# Nanobody substitutions against a Paenibacillus UvrD-like helicase domain protein

The binder covered a patch of beta strands and adjoining loops on a UvrD-like helicase C-terminal domain-containing protein from Paenibacillus. This surface mixed hydrophobic side chains with polar and charged ones. All structures were computed, and every statement about binding came from a prediction rather than a measurement.

Target, possibly one domain of the protein: MALESPNEFIVLDTFFVQGRGFVFCTTLPEEYEGKISVYNELVFDNHEKYTVIAIERARSSIGLSRNIGILIRGDLKQDKSFYYKKKFKII

Starting nanobody, 120 residues: QVQLQESGGGLVQPGGSLRLSCAASGSIFDIHEVGWYRQTPGNQRELVATIVLQDLAIYADSLKGRFTISRENAENTVYLQMNSLKPEDTAIYYCKYVLSESRGELIDYWGQGTQVTVSS

The two are predicted to dock like this:
Amino acid sequence: MALESPNEFIVLDTFFVQGRGFVFCTTLPEEYEGKISVYNELVFDNHEKYTVIAIERARSSIGLSRNIGILIRGDLKQDKSFYYKKKFKII
Amino acid sequence: QVQLQESGGGLVQPGGSLRLSCAASGSIFDIHEVGWYRQTPGNQRELVATIVLQDLAIYADSLKGRFTISRENAENTVYLQMNSLKPEDTAIYYCKYVLSESRGELIDYWGQGTQVTVSS
């Protein structure tokens, strides 16, 4: 987890949210300074791609959390449990 | 070896409030997710609210800010404050704990369910 490159992420959970769709949850690497925006693409090692349509981020008393939820467009190609610990990049 | 005890359900009039609680005991370690799901007859359980990765709250869209999830780490208890209740909130509410075991796998634990009925 702490050993990922700045643009490599790991799925730590996946949810279906009624009325919104599927959300991948991840932790931003500690030195990650990039921006994740709507219409960026998640690209998994198996070449599956998903488009970002929203980002959720926790708040804390000292700032924004490194833990984020990424809402993606469309359905998953695998069962949501498949994605646990799978790596992806954002382009 | 995890035991979950849910409480706080019941019958309430529209517009009312309830606070659900779920206390976990036993071999509690590395809590990955703790939250609430609900189920109506003939349907699958759906997410209501969950806290994942210690601080990331995910809520169902239909709640529109009426529900608040919180947890008390020292006592391994999760709460769901439900305000402005509507008849469509009638369901069996289940708490869920997900623990990370030492080999990196996740283990799901579900409560027995508590009925919430919103009726005039």

Numbering ran sequentially along each chain, without an antibody scheme. Initially, binder CDR2 lay across target F15, C25 and N67, CDR1 met target L12 and D13, and CDR3 reached target Y84. Every substitution was in the binder, and each variant was made from and compared with the reference, the best design up to that point.

## V to R at position 52, E to T at position 101

If these substitutions were made, binding would probably improve. In CDR2, V52 had packed against target D13 and F15, whereas R52 formed a salt bridge with D13 and still touched F15. Binder E33 no longer sat near the like-charged D13, although binder H32 lost its hydrogen bonds. Position 101, in CDR3, made no steady contact either way. Charge pairing plausibly helped, but neither substitution was isolated. Both entered the reference.

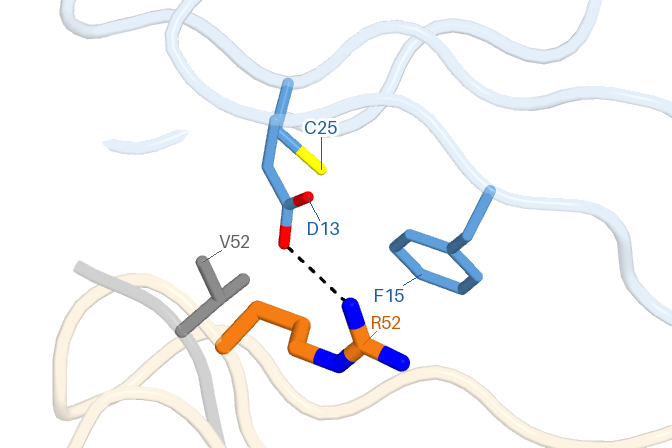
V to R at position 52 beside target D13, F15 and C25, with the old side chain gray, the new one orange and target residues blue. In every panel, a dashed line is a polar contact in that particular model; the text follows the consensus of the predictions, so the two can differ.

## E to R at position 33, Q to A at position 54

For this pair, the model expected binding to fall. E33, in CDR1, had lacked a steady contact, and R33 made a salt bridge with target D13. Position 54, in CDR2, stayed off the target. With binder R52 already serving D13, another arginine may have been redundant or repulsive.

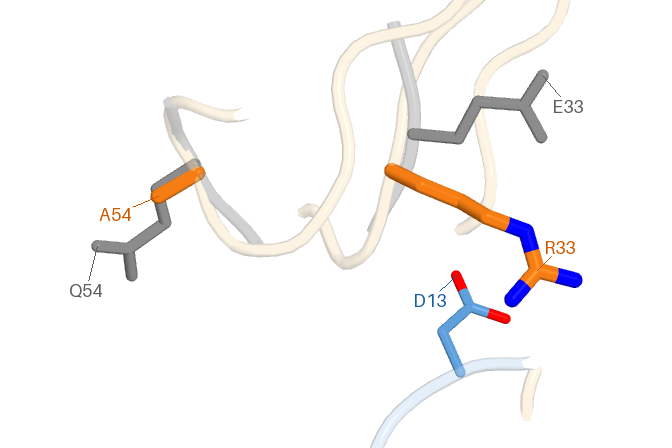
E to R at position 33 and Q to A at position 54, with target D13.

## E to R at position 33, S to E at position 100

The binder bearing these substitutions was predicted to fall far short of the reference. R33 again paired with target D13. In CDR3, E100 only grazed target Y84, where serine had made no steady contact. The contacts alone did not explain so large a drop.

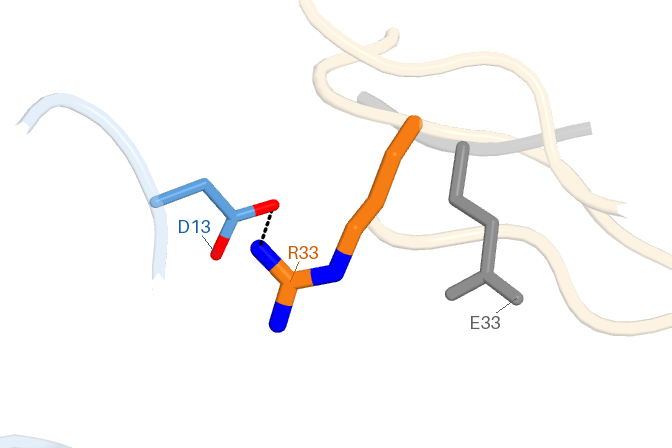
E to R at position 33 beside target D13.

## E to R at position 33

If this substitution were made alone, binding would probably be severely compromised. R33 bridged to target D13 and packed on F15, while binder R52 lost F15 and binder L53 lost target C25. The arginines appeared to compete for the same patch, so the added salt bridge came with disturbed packing.

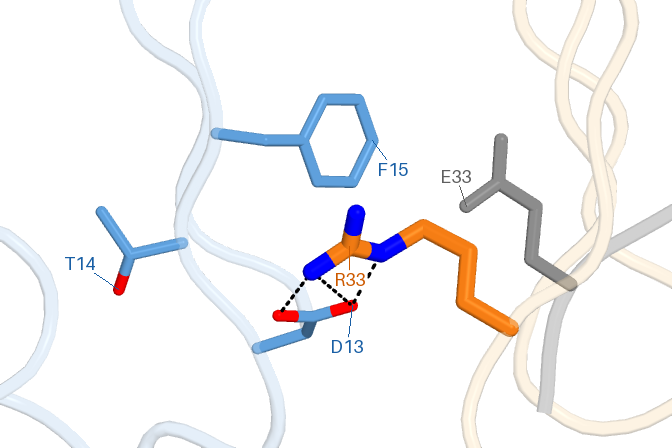
E to R at position 33 near target D13, T14 and F15.

## L to I at position 56

For this CDR2 substitution, the model expected binding to decline. L56 had packed against target C25, E56, N67 and I68, and isoleucine exchanged the E56 contact for G69. Isoleucine branches closer to the backbone, so shape probably mattered here as well as hydrophobicity.

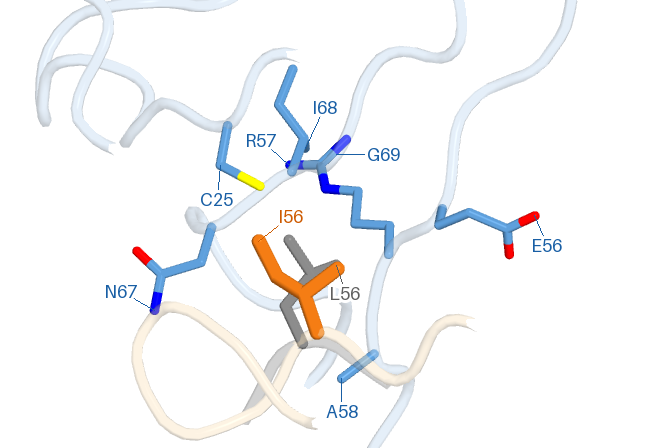
L to I at position 56 among target C25, E56, N67, I68 and G69.

## R to V at position 52, L to F at position 56

The binder bearing this pair was predicted to perform far below the reference. V52 gave up the salt bridge, and binder E33 again lay near target D13. F56 kept target C25 and I68 but traded E56 and N67 for R57, A58 and G69. Charge repulsion, the bulkier ring or both could have been responsible.

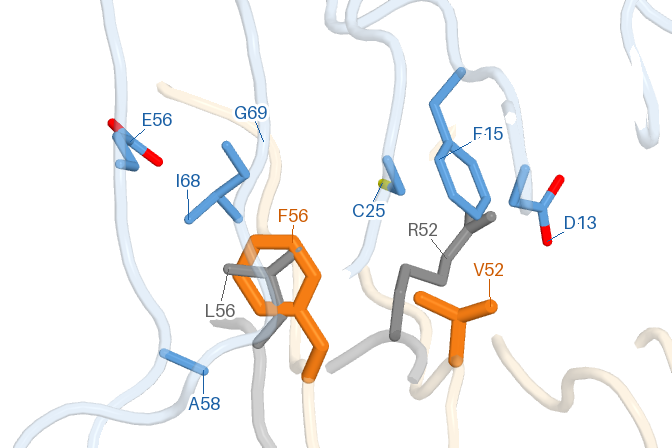
L to F at position 56 and R to V at position 52, with target D13, F15, C25 and I68.

## T to L at position 50, L to V at position 56, Y to E at position 59

If these CDR2 substitutions were made, binding would probably suffer greatly. No reliable pose emerged. Previously, T50 had packed on target F15, L56 had lain against C25 and I68, and the backbone of Y59 had hydrogen-bonded to target R20. No single substitution could be blamed.

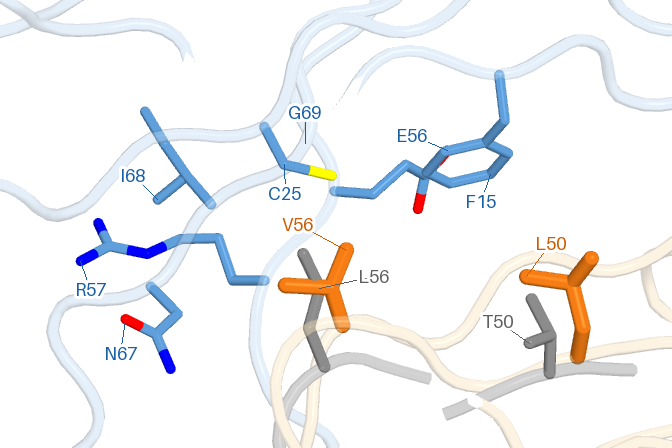
L to V at position 56 and T to L at position 50, with target F15, C25 and I68.

## R to L at position 52

For leucine here, the model expected binding to fall sharply. L52 retained the packing on target F15 but lost the salt bridge, and binder L56 lost target N67. Neither position 33 nor 52 now offered D13 a positive partner, which probably accounted for much of the loss.

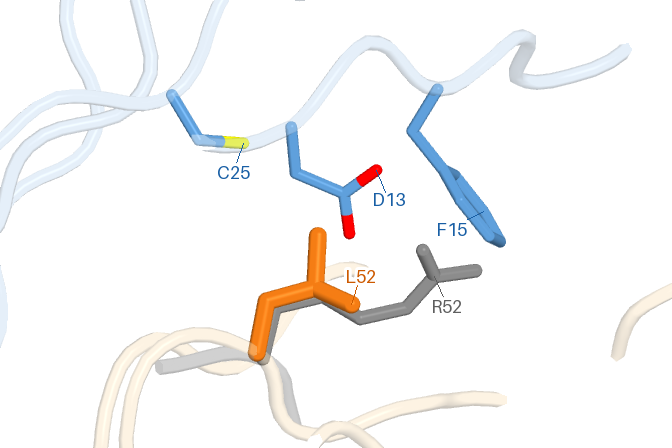
R to L at position 52 beside target D13, F15 and C25.

## I to S at position 58

The binder bearing serine at this CDR2 position was predicted to trail the reference badly. I58 had packed on target F15, and the variant could not be placed with confidence. A small polar side chain presumably left the aromatic ring poorly covered.

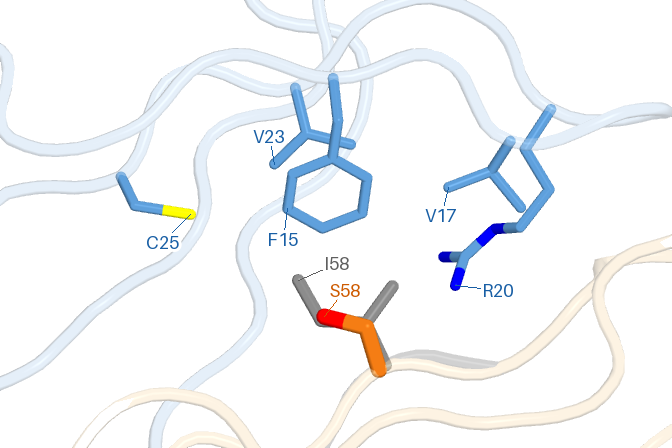
I to S at position 58, laid onto the earlier pose, near target F15, V17 and V23.

## I to P at position 58

If proline were placed here, binding would probably be much weaker. The pose was again uncertain. Proline lacks both isoleucine's reach and a backbone amide hydrogen, so it may have distorted the binder's strand as well as withdrawing from target F15.

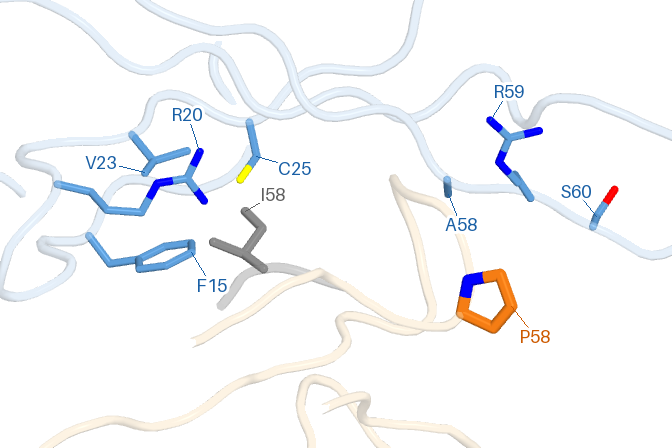
I to P at position 58, laid onto the earlier pose, near target F15, V23 and C25.

## T to K at position 50, L to E at position 53, L to F at position 56

For this CDR2 combination, the model expected binding to drop steeply. It gave no dependable pose. T50 had touched target F15, L53 had packed on L12, C25 and N67, and L56 on C25 and I68. Charges probably suited these largely nonpolar contacts poorly, though the ring at 56 may also have contributed.

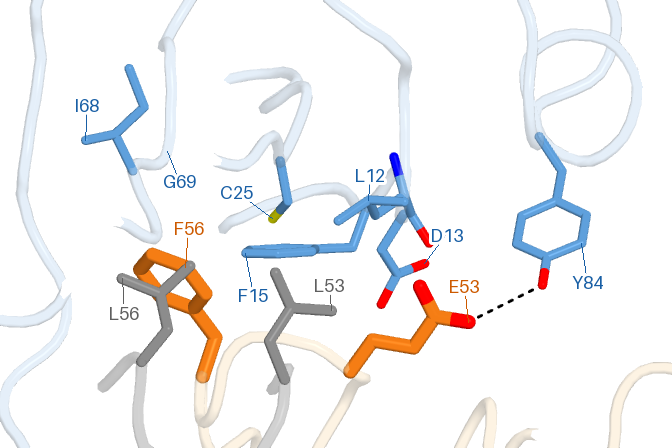
L to F at position 56 and L to E at position 53, with target L12, F15, C25 and I68.

## I to A at position 58

The binder bearing alanine was predicted to do far worse than the reference. Its placement was unresolved. Alanine is nonpolar but short, which suggested that position 58 needed enough hydrophobic bulk to reach target F15.

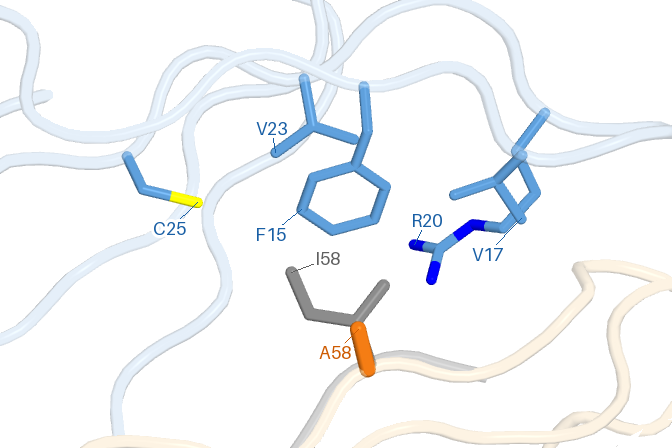
I to A at position 58, laid onto the earlier pose, near target F15, V17 and V23.

## R to Y at position 52

If tyrosine were introduced, binding would probably be greatly compromised. No credible pose was found. Tyrosine could not reproduce the salt bridge to target D13, and its rigid ring may have been hard to fit beside target F15.

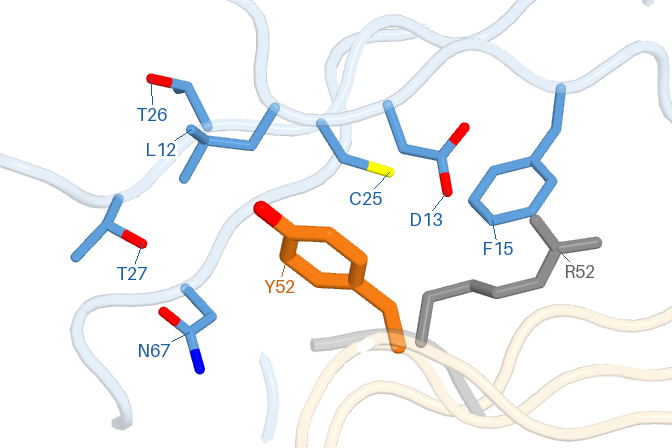
R to Y at position 52 near target D13, F15 and C25.

## E to R at position 33, R to V at position 52, I to L at position 58

For these substitutions together, the model expected binding to rise. R33 took over the salt bridge to target D13 and packed on F15, while V52 packed against both. L58 kept F15 and added target E56. Binder H32 regained its hydrogen bonds to target D13 and the L12 backbone, although binder Y59 lost its bond to R20.

Arginine at 33 had been unfavorable alongside R52, so D13 seemed best served by one arginine with a compact neighbor. The share due to L58 was not isolated. This variant became the reference, retaining T101.

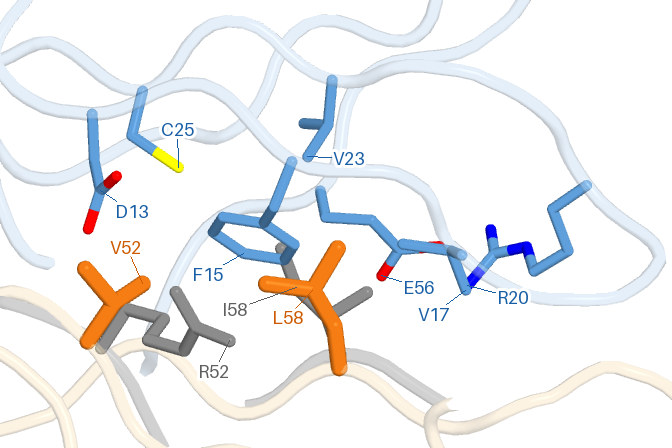
I to L at position 58 and R to V at position 52, with target D13, F15, V23 and E56.

## T to D at position 50, L to M at position 53, L to N at position 56

The binder bearing this set was predicted to underperform the reference by a wide margin. It adopted a different pose. D50 lost target F15, M53 moved from target L12, C25 and N67 to F15, A58 and I68, and N56 left C25 and I68 for V17 and a hydrogen bond with target E56. That bond apparently could not replace the original packing.

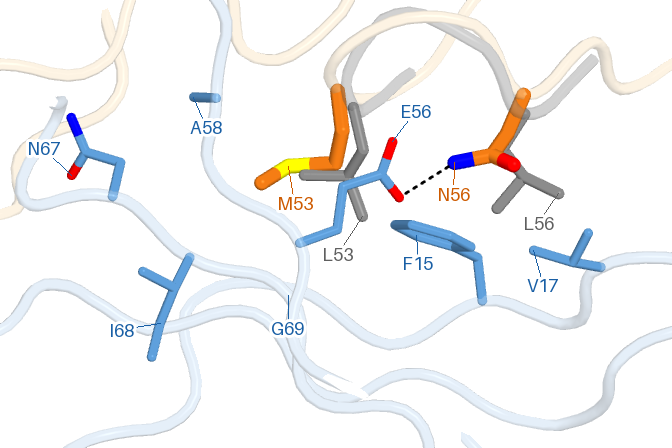
L to M at position 53 and L to N at position 56, with the old binder laid onto the new pose near target F15, V17, E56 and I68.

## A to I at position 57

If this CDR2 substitution were made, binding would probably strengthen. A57 had made no steady contact, I57 merely brushed target E56, and binder L56 lost target N67. The contacts did not explain the gain, although a beta-branched residue might have steadied the binder's strand. I57 was carried into the reference.

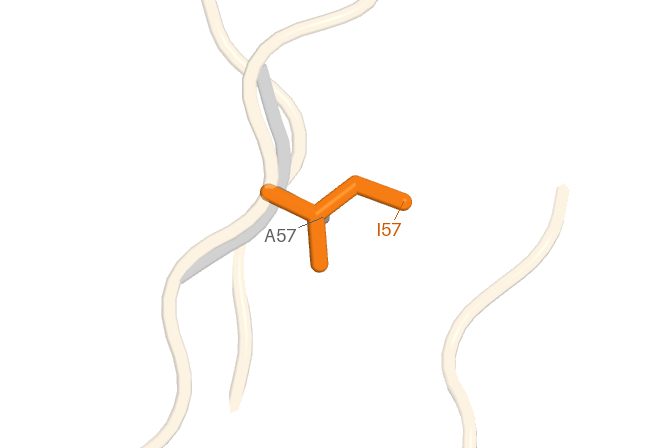
A to I at position 57, with no target residue close enough to be drawn.

## L to A at position 53, L to F at position 56, Y to K at position 59

For this combination, the model expected binding to fall heavily. The complex had no trustworthy pose. L53 had packed on target L12 and N67, and L56 on C25, E56 and I68, while Y59 had only skimmed V17 and R20. Shrinking one leucine and enlarging the other may have spoiled the fit.

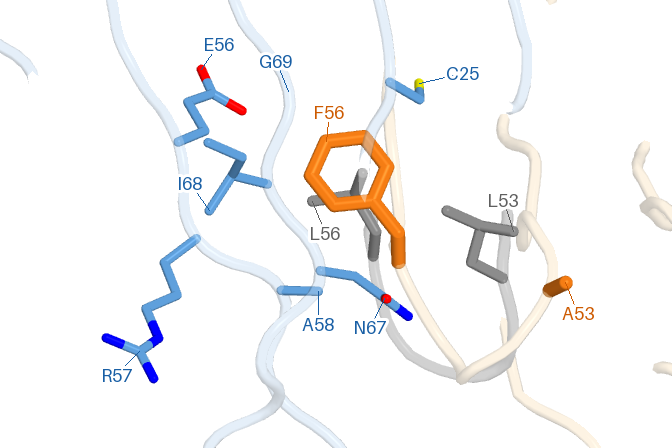
L to F at position 56 and L to A at position 53, with target C25, E56, N67 and I68.

## L to F at position 53, D to Q at position 55, Y to N at position 59

The binder bearing these CDR2 substitutions was predicted to lag far behind the reference. F53 packed on target L12, C25 and N67 but lacked the backbone hydrogen bond L53 had made to N67. Q55 preserved the hydrogen bonds to target S65 and N67, and position 59 remained marginal. Binder V52 lost target D13 and binder L56 lost C25, suggesting that the ring displaced its neighbors, though it was not tested alone.

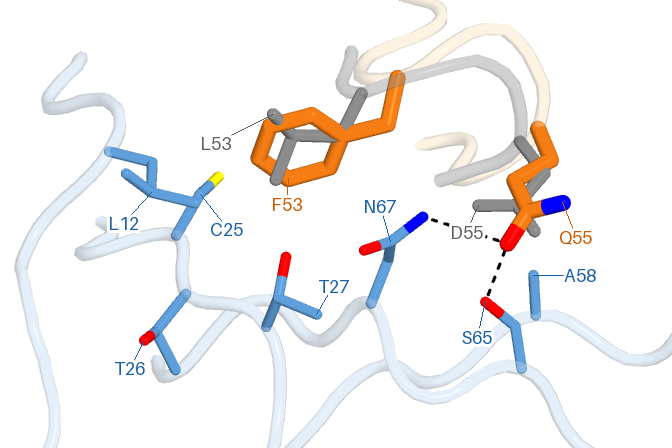
L to F at position 53 and D to Q at position 55, with target L12, C25, S65 and N67.

## L to H at position 56

If histidine were substituted, binding would probably be severely weakened. The pose changed, with H56 abandoning target C25 and I68 for F15 and V17 and hydrogen-bonding to target E56. As with asparagine, a polar side chain appeared unable to hold leucine's hydrophobic site.

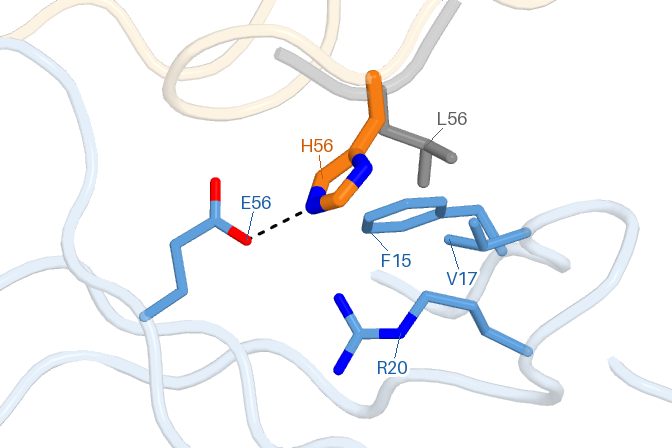
L to H at position 56, with the old binder laid onto the new pose near target F15, V17, R20 and E56.

## The best design

The best design was the reference established by A to I at position 57. It also carried E to R at position 33, I to L at position 58 and E to T at position 101, with position 52 back to valine. Its interface was modelled with confidence, and it was predicted to bind far better than the starting nanobody.

Final sequence: QVQLQESGGGLVQPGGSLRLSCAASGSIFDIHRVGWYRQTPGNQRELVATIVLQDLILYADSLKGRFTISRENAENTVYLQMNSLKPEDTAIYYCKYVLSTSRGELIDYWGQGTQVTVSS

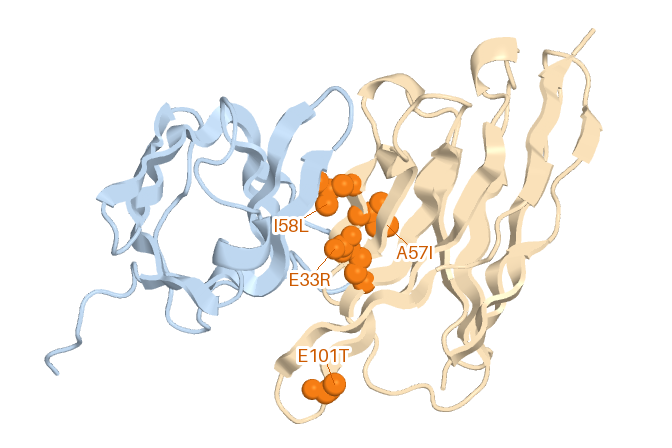
The whole final complex, with the target pale blue, the binder pale orange and side chains that differ from the start as orange spheres.

## What the predictions favored

Target D13 was best served by a single arginine, at binder position 33 in the best design, with compact V52 beside it and H32 supplying hydrogen bonds. Target F15 was covered by binder R33, L47, T50, V52 and L58. Position 58 favored a sizeable aliphatic side chain, either isoleucine or leucine.

Leucine was preferred at binder position 56, against target C25 and I68. L53 packed against target L12 and N67, and D55 hydrogen-bonded to S65 and N67, though neither was varied alone. Isoleucine was favored over alanine at 57 for reasons the contacts left open. At the edges, binder framework residues met target Q18 and G19, and CDR3 met Y84.

The predictions argued against arginines at both 33 and 52, against leaving D13 without a positive partner, against serine, alanine or proline at 58, and against polar, aromatic or beta-branched replacements at 56. A new salt bridge or hydrogen bond did not improve predicted binding when it disturbed the surrounding packing.